# Tuning an antibody Fv against a YwbE family protein

The target was a YwbE family protein from Methanomicrobiaceae, possibly a single domain of it: MPFITGEYGNNKTGIRISANQRNISVLSKIMKRKNKEMTTITDARQRSNITPGILVKIVLKKDQRSGKLTDGKVSEILTNSSYHPHGIKVRLSDGQVGRVKEIS

The starting binder was a 233-residue antibody Fv: VH: EVKLEESGGGLVQPGGSMKLSCAASGFTLSKYNMNWVRQSPEKGLEWVAEIGNDPDDPAIYYAESVKERFTILRDDSKSSVYLQMNSLRAEDTGIYYCSRLERGGGSTYSPWLAVWGAGTTVTVSS VL: DIQMTQSPTSLSASVGETVTITCRTSENIGDDLTWYQQKQGKSPQVLVYNADTLEDGVPSRFSGSGSGTQYSLKINSLQPEDFGTYYCQHAYGESMTFGGGTKLEIK

Modelled complex:
């Protein structure tokens, strides 16, 4: 099966399932794709979809390698443009900063 | 065909500078984090640096042994990655590989280095 | 930085034998562990990622296991083409480190 690489293209929500269980691994990929389809209704790359107070999942700068997501509430929008291809940069209420990948 | 090609290696004296280039073809460079890894008989494979693909605020990481002496750079419009090496030391001698970072979809799978170039040799000798 | 201790440094074995290469880490790295094979004169190639997941096209005689701070690469029924050097590697957090390598020589 070809492996989708880089910045996780279309998927960001997964619970990791052990690769020792290939059938479960296939089901996990299907579940992640369905979750991604739900989150693409609200495009986190469009600044207009992000307002202070909403719940989001962001990628912190230090997590850009792994793609790990951090949950939080938006406090401040840091991207000035209406669109950013890697997601709108925000500050969370706890002070953490990163680009939004999912809007809850 | 996905391909990485390093160049710019050669002989340099201690304290000197050198800039390596990595030309990417067969894929969209701007979608990937990119890495330099070096190899010597004494230390084997040694990761050097990584640059993320965020066009405005890329995450950049260095091995402690090269921090403040080496700078990793990318130019996605030229499909290229660079390594500027300053204050070179004998222990920087080795084969330098450019490599593309891979990871799973939206999960927390660990990343790995799946695409490697053939390498370019740097020799730091007095 | 996380230190990676790979053992043995070198290993000599006959075709058909089973060998195990070990990688120990100074900190818990979960499943962020990759195994590479490097044949003489070639660039490294991925064998196993996520500690136990075989890369497509890698023979099933290779297997990875372990978690936390201890990991193993097992090669069942060694073949002549398995000769080379093996490296473990982590990419957890902000660091990336390779083990020192295991040179596998076929008797």
């Amino acid at each position: 099966m070809p492996f989708i690489t880089g910045e996780y293209g279309n998927n960001k929500t997964g619970i990791r399932i052990s690769a020792n269980q290939r059938n479960i691994s296939v089901l996990s990929k299907i579940m992640k794709r369905k979750n991604k389809e739900m989150t693409t209704i609200t495009d986190a790359r469009q600044r207009s979809n992000i307002t202070p107070g909403i719940l989001v999942k962001i990628v912190l700068k230090k997590d850009q390698r792994s793609g790990k997501l951090t949950d939080g509430k938006v406090s401040e929008i840091l991207t000035n443009s209406s669109y950013h291809p890697h997601g709108i940069k925000v500050r969370l209420s706890d002070g953490q900063v990163g680009r939004v990948k999912e809007i809850s | 065909e996905v391909k990485l090609e390093e160049s710019g290696g050669g002989l340099v004296q201690p304290g000197g500078s050198m800039k390596l280039s990595c030309a990417a073809s067969g894929f969209t460079l701007s979608k990937y984090n990119m890495n330099w890894v070096r190899q010597s008989p004494e230390k084997g494979l040694e990761w050097v640096a990584e640059i993320g693909n965020d066009p405005d605020d890329p995450a950049i990481y260095y091995a402690e042994s090269v921090k403040e002496r080496f700078t990793i750079l990318r130019d996605d419009s030229k499909s290229s990655v660079y390594l500027q090496m300053n204050s070179l030391r004998a222990e920087d001698t080795g084969i330098y590989y450019c490599s593309r970072l891979e990871r799973g979809g939206g999960s927390t799978y660990s990343p790995w280095l799946a695409v490697w170039g053939a390498g370019t040799t740097v020799t730091v000798s007095s | 930085d996380i230190q990676m201790t790979q053992s043995p440094t070198s290993l000599s074995a006959s075709v058909g034998e089973t060998v195990t290469i070990t990688c120990r880490t100074s900190e818990n790295i979960g499943d962020d562990l990759t195994w590479y094979q490097q044949k003489q004169g070639k660039s490294p190639q991925v064998l196993v990622y996520n500690a136990d997941t075989l890369e497509d096209g890698v023979p099933s005689r290779f297997s990875g296991s372990g978690s936390g701070t201890q990991y193993s690469l097992k090669i069942n029924s060694l073949q002549p083409e398995d000769f080379g050097t093996y490296y473990c590697q982590h990419a957890y957090g902000e660091s990336m480190t390779f083990g020192g390598g295991t040179k596998l020589e076929i008797k």

The site took in a helical stretch (Q64, R65, S66), strand residues (V59, K89, R99, K101) and loop residues including Y8 to K12, R16, K61, K62, G67, K68, H84 and H86. Binder residues are labelled VH or VL and numbered sequentially along each chain; unlabelled residues belong to the target.

All structures and binding effects here are computed and would need confirming by experiment. Each candidate was built on the best design so far, the baseline, and compared with it.

## VH P55A, R103S and S107Y

The first candidate changed VH P55 in CDR-H2 and VH R103 and S107 in CDR-H3. Their contacts were unknown, because the starting Fv could not be placed reliably on the target. Carrying these swaps, the binder formed a weaker predicted interaction than the baseline. Its placement stayed uncertain and no single swap could be blamed, so all three were dropped.

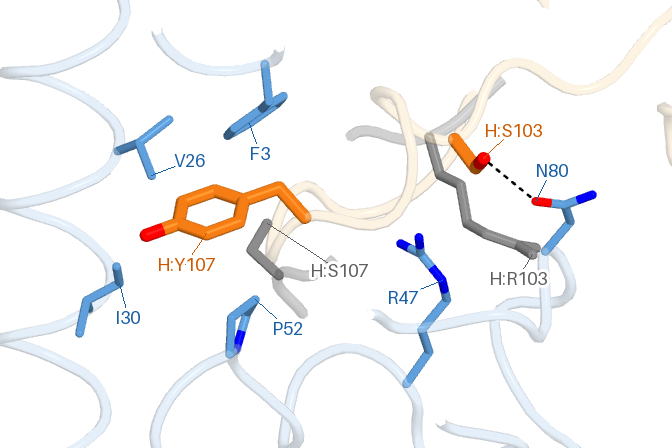
VH R103S and S107Y near target F3, R47 and N80, with the old binder overlaid on the new pose, old side chains gray, new ones orange and target residues blue. Throughout, dashed lines are the polar contacts of just the one model drawn; a bond that most other predictions lack is treated as absent in the text.

## VL E94D

This swap shortened an acidic CDR-L3 side chain whose contacts were also unknown. Predicted affinity turned out about the same. There was still no dependable pose to interpret, and the starting design remained the baseline.

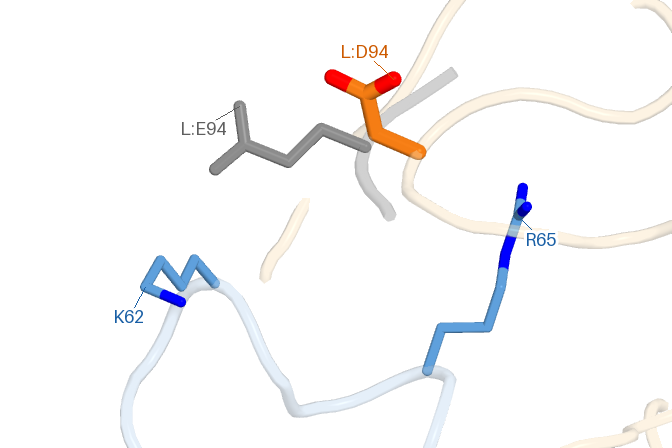
VL E94D with target K62 and R65.

## VH N53Y

VH N53, a small polar CDR-H2 residue with no established partners, became a tyrosine. Modelled binding improved. The Fv now had a credible pose, with the ring resting against Y8, Q64 and H86. A broad aromatic side chain can bridge separate pieces of a surface, which probably helped anchor the loop. This became the baseline.

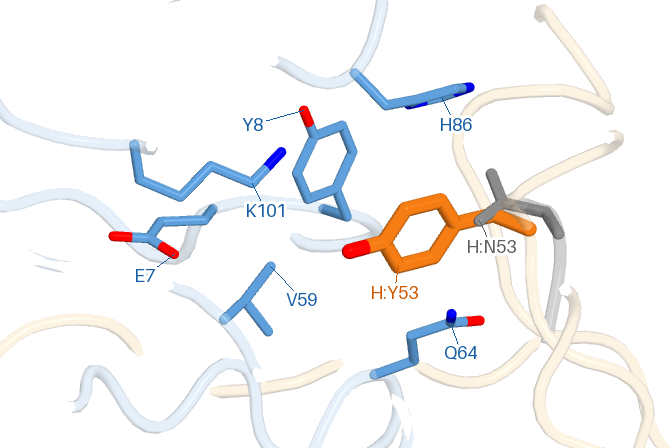
VH N53Y among target Y8, V59, Q64 and H86.

## VH D56Y

Further along CDR-H2, VH D56 hydrogen-bonded to H84 and formed a salt bridge with R99. With tyrosine there, the computed interaction was weaker than the baseline's. The pose became uncertain again, plausibly because a bulky neutral ring could not replace the charge pairing. The aspartate stayed.

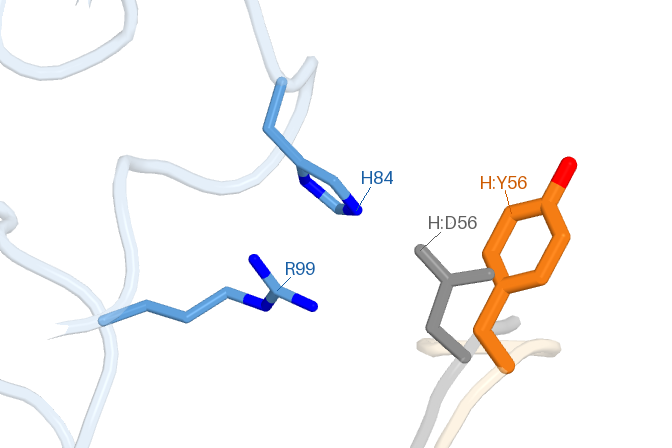
VH D56Y beside target H84 and R99, with the variant overlaid on the earlier pose.

## VL D56E

In CDR-L2, VL D56 only grazed K12. Expected affinity after lengthening it to glutamate was essentially unchanged. The new residue found no lasting partner and the pose moved. VH R103 gained contact with R65 but lost a hydrogen bond to the Y8 backbone, and VL E55 lost a salt bridge with K12. The swap was not kept.

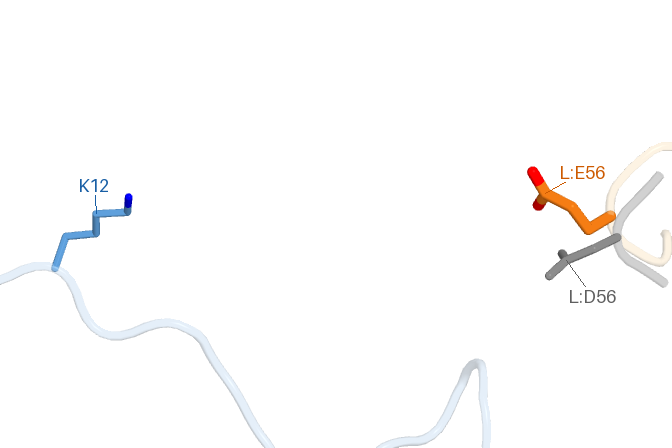
VL D56E with target K12.

## VL Y92K

VL Y92 in CDR-L3 lightly brushed R65. With lysine in its place, predicted binding improved over the baseline. The lysine touched R65 just as faintly, so the contacts did not explain the gain. The swap was carried forward.

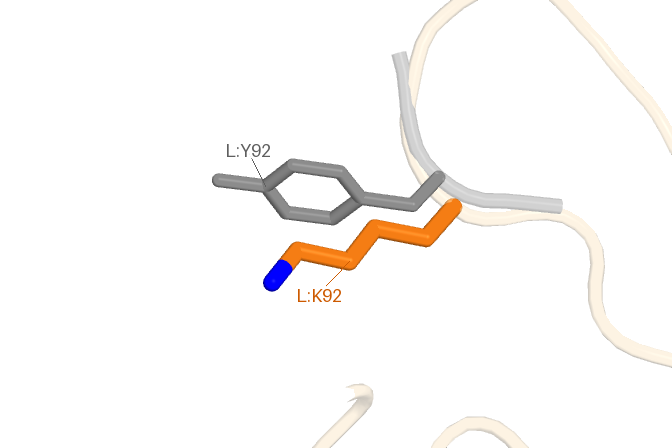
VL Y92K, with no target residue near enough to draw.

## VH P58I

VH P58 in CDR-H2 made glancing contact with K61 and Q64. Carrying isoleucine, the binder formed a far weaker modelled interaction. The new residue's backbone hydrogen-bonded to K61 and VH D54 met H86, but the pose shifted and VH A59 lost both its packing and its backbone hydrogen bond with Q64. Proline restricts backbone shape and may have been holding the loop in position. It was retained.

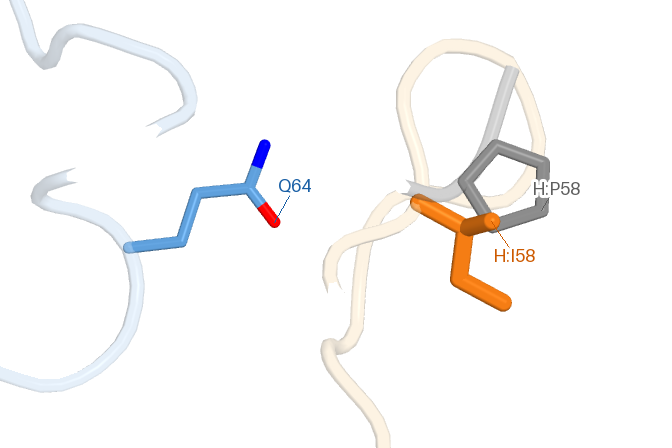
VH P58I near target Q64.

## VH K31D, VH Y53N and VL K92R

Before these swaps, VH K31 in CDR-H1 skimmed E7, VH Y53 lay against Q64 and H86, and VL K92 grazed R65. Predicted affinity turned out lower. VH D31 had no stable contact, VH N53 hardly reached H86, and VL R92 stayed marginal. In the shifted pose, VH P55 met H84 while VH R103 left G67. Losing the ring was a plausible cause, but this candidate could not separate the swaps. None was kept.

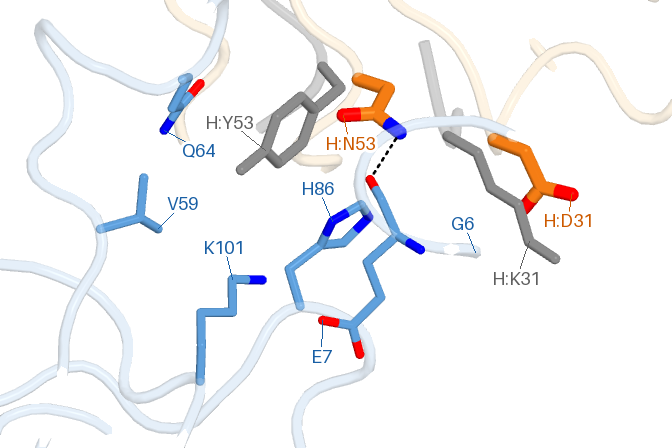
VH Y53N and K31D with target E7, Q64 and H86.

## VH Y53N

Here the tyrosine contacting Q64 and H86 reverted to asparagine alone. Computed binding deteriorated versus the baseline. Asparagine again only brushed H86, and the pose moved, bringing VH P55 against H84 and VH Y61 against R65. Those contacts apparently could not make up for the ring, whose removal was enough to cause a loss. Tyrosine stayed.

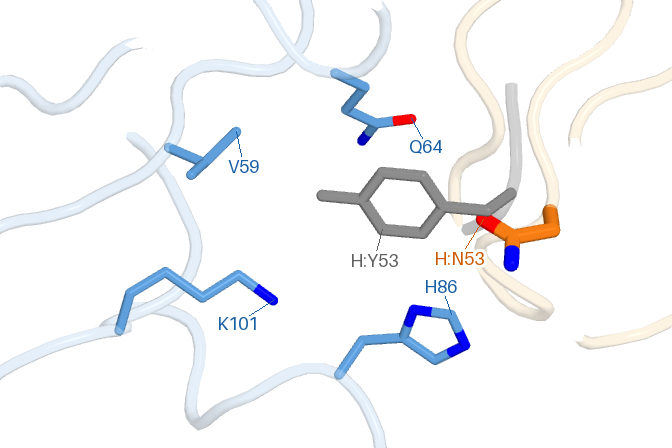
VH Y53N with target V59, Q64, H86 and K101.

## VH Y32H

VH Y32 in CDR-H1 just reached G9. With histidine, the predicted interaction roughly matched the baseline's. The smaller ring made no persistent contact, suggesting that the original touch was worth little at this stage. The baseline was unchanged.

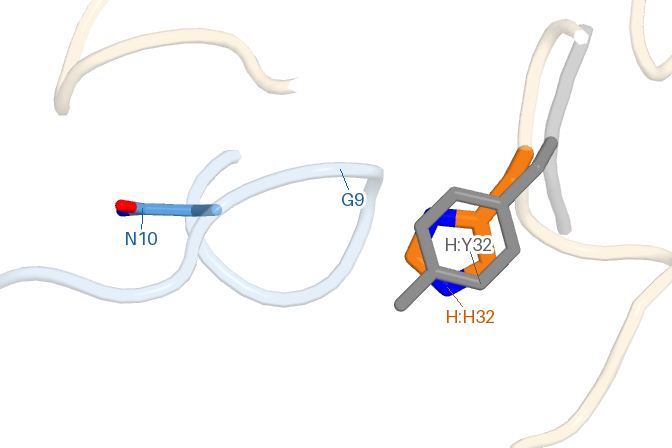
VH Y32H near target G9 and N10.

## VH P111V

VH P111 in CDR-H3 sat against R65. Modelled affinity following the swap to valine turned out higher. Valine kept that contact, although VL A91 lost a backbone hydrogen bond to R65. A branched hydrophobic group may have suited the arginine's aliphatic stem, or the loop may have relaxed without proline; the contacts did not settle it. Valine joined the baseline.

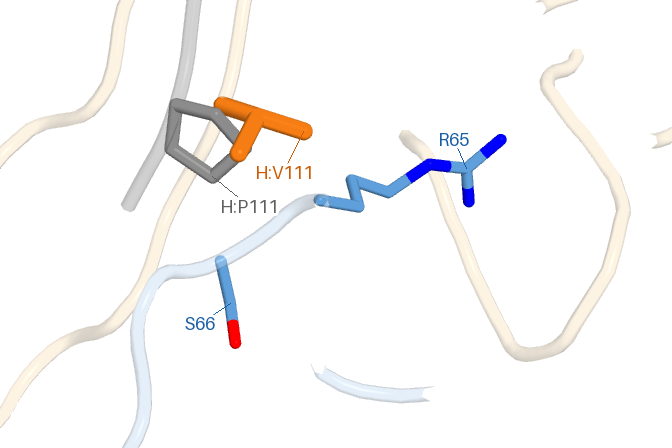
VH P111V against target R65 and S66.

## VH Y53N with VH V111 in place

The same reversion was tried on the updated baseline, where VH Y53 still contacted Q64 and H86. Predicted binding deteriorated sharply. Asparagine packed against H86 and hydrogen-bonded to it through its backbone, but did not reach Q64. VH P55 gained H84, and VH Y109 replaced VH R103 against G67. An extra hydrogen bond seemed a poor trade for the ring's coverage, and the swap was dropped.

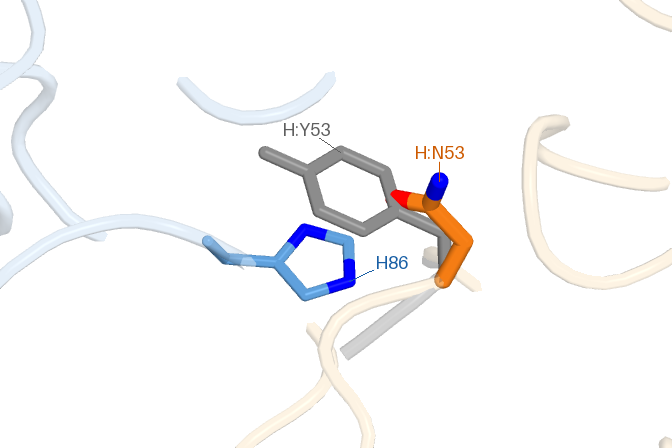
VH Y53N beside target H86, with the old binder overlaid on the new pose.

## VH Y53Q

Glutamine, a longer amide, next replaced the tyrosine lying against Q64 and H86. Carrying it, the binder formed a much weaker computed interaction. It only skimmed both residues, and the pose shifted. Together with the asparagine results, this suggested that the position needed a broad, rigid surface more than polar reach. Tyrosine was kept.

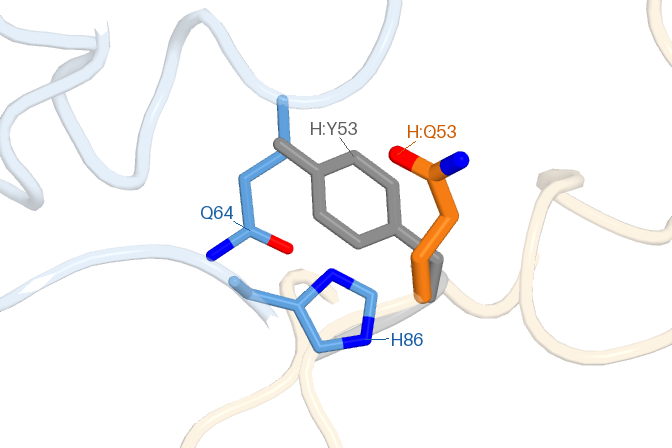
VH Y53Q with target Q64 and H86, with the old binder overlaid on the new pose.

## VH L101I, VH E102D and VL E55N

In CDR-H3, VH L101 leaned on R65, while neither VH E102 nor VL E55 in CDR-L2 had a consistent partner. Expected affinity after the three swaps turned out higher.

VH I101 stayed against R65, VH D102 now touched N11, and VL N55 remained out of contact. CDR-H1 also engaged: VH K31 packed against Y8 and made a backbone-to-backbone hydrogen bond with G9, which VH Y32 contacted too. Meanwhile, hydrogen bonds from VH Y61 to K62 and VL S95 to R65 disappeared, as did the contact of VH R103 with G67. A closer fit to the Y8 to N11 loop may have outweighed those losses, though no one swap could be credited. All three went forward.

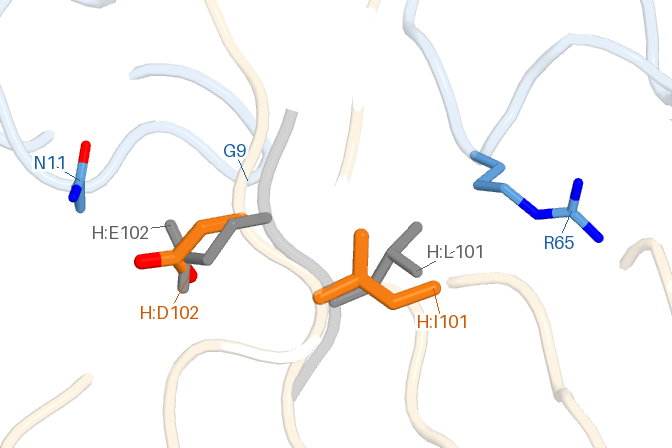
VH L101I and E102D with target G9, N11 and R65, with the old binder overlaid on the new pose.

## VH R103N

VH R103 in CDR-H3 hydrogen-bonded to the backbones of Y8, Q64 and R65, lay against Y8, G9 and S66, and paired its own backbone with that of G9. With asparagine, modelled binding deteriorated. The shorter residue bonded to the R65 and S66 backbones and still touched S66, but let go of Y8 and G9. VH K31 also lost its bond to G9, while VH N33 gained Q64. Arginine's length and multiple hydrogen-bond donors probably let it span loop and helix together, so it stayed.

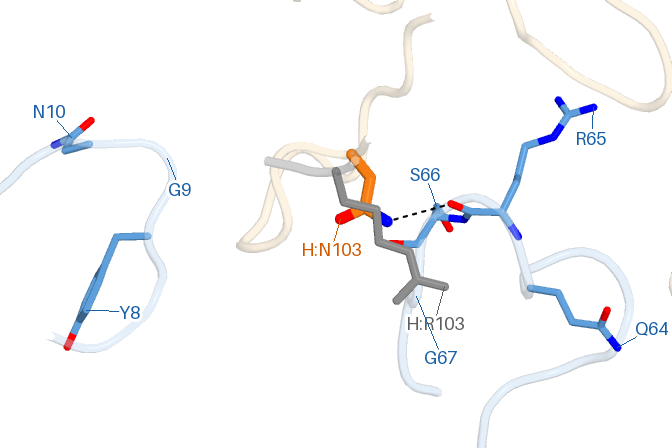
VH R103N among target Y8, G9, Q64, R65 and S66.

## VH D54N

VH D54 in CDR-H2 packed against R99 and formed a salt bridge with it. Carrying asparagine, the binder formed a far weaker predicted interaction. The new residue contacted H86 instead, and VH K31 lost its packing with Y8. Since the two side chains are nearly the same size, the missing charge was the likely cause. The swap was discarded.

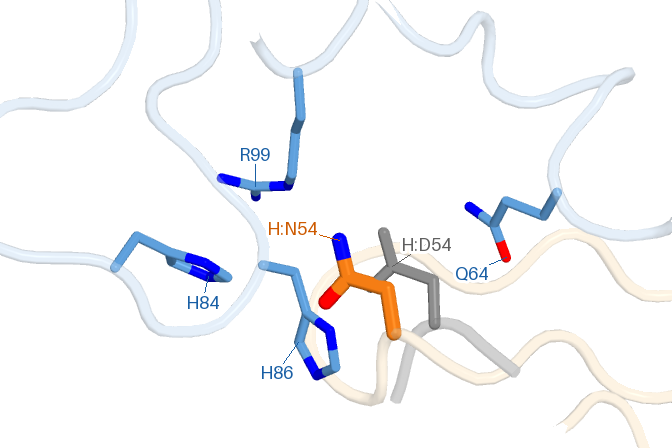
VH D54N with target H84, H86 and R99.

## VH G52I

VH G52 in CDR-H2 made slight contact with Q64. Computed affinity following the swap to isoleucine turned out much lower. No reliable pose remained. A branched side chain may have crowded Q64 or distorted a backbone shape that needed glycine, which was retained.

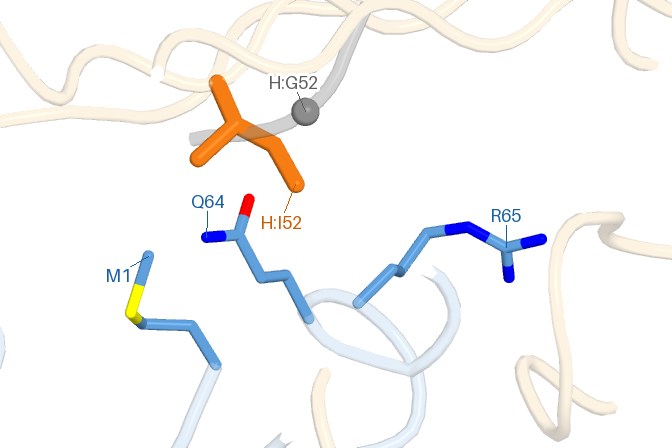
VH G52I near target M1, Q64 and R65.

## What this target wants from a binder

The best design carried VH N53Y, L101I, E102D and P111V with VL E55N and Y92K. It had a confidently modelled interface and far better predicted binding than the start: VH: EVKLEESGGGLVQPGGSMKLSCAASGFTLSKYNMNWVRQSPEKGLEWVAEIGYDPDDPAIYYAESVKERFTILRDDSKSSVYLQMNSLRAEDTGIYYCSRIDRGGGSTYSVWLAVWGAGTTVTVSS VL: DIQMTQSPTSLSASVGETVTITCRTSENIGDDLTWYQQKQGKSPQVLVYNADTLNDGVPSRFSGSGSGTQYSLKINSLQPEDFGTYYCQHAKGESMTFGGGTKLEIK

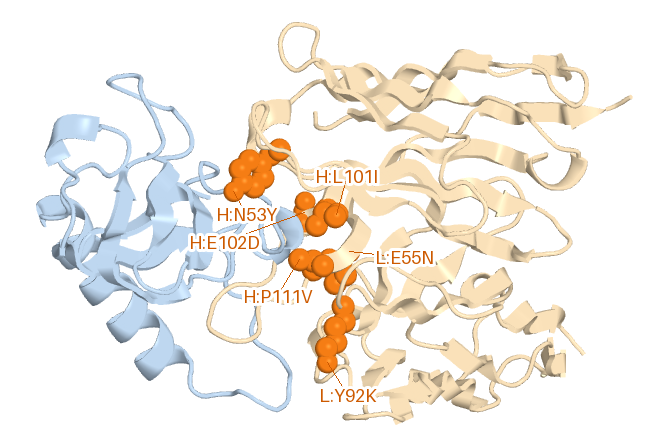
The final complex, with the target pale blue, the binder pale orange and side chains that differ from the start as orange spheres.

The predictions favored an acidic CDR-H2 facing the target's basic residues. VH D54 and D56 both paired with R99, and removing either charge hurt. VH D57 paired with K61 and K89, though it was never varied. The same loop did best with tyrosine at VH 53, spanning Y8, Q64 and H86.

R65 was the other hub. It formed a salt bridge with VH E50, was flanked by VH N33 and the hydrophobic VH I101, VH V111 and VL M96, and hydrogen-bonded to the backbones of VL A91 and G93. Despite the site's positive charge, arginine was favored at VH 103, where it linked backbone groups of this helix and the Y8 loop. At the edges, VH K31, Y32 and D102 lined that loop, VL D56 paired with K12, and VL Y49 hydrogen-bonded to R16.

The models argued against amides at VH 53, shortening VH R103 and neutralizing the aspartates facing R99. They also disfavored isoleucine in place of VH G52 or P58, two residues that hardly touched the target but probably shaped the loop that did.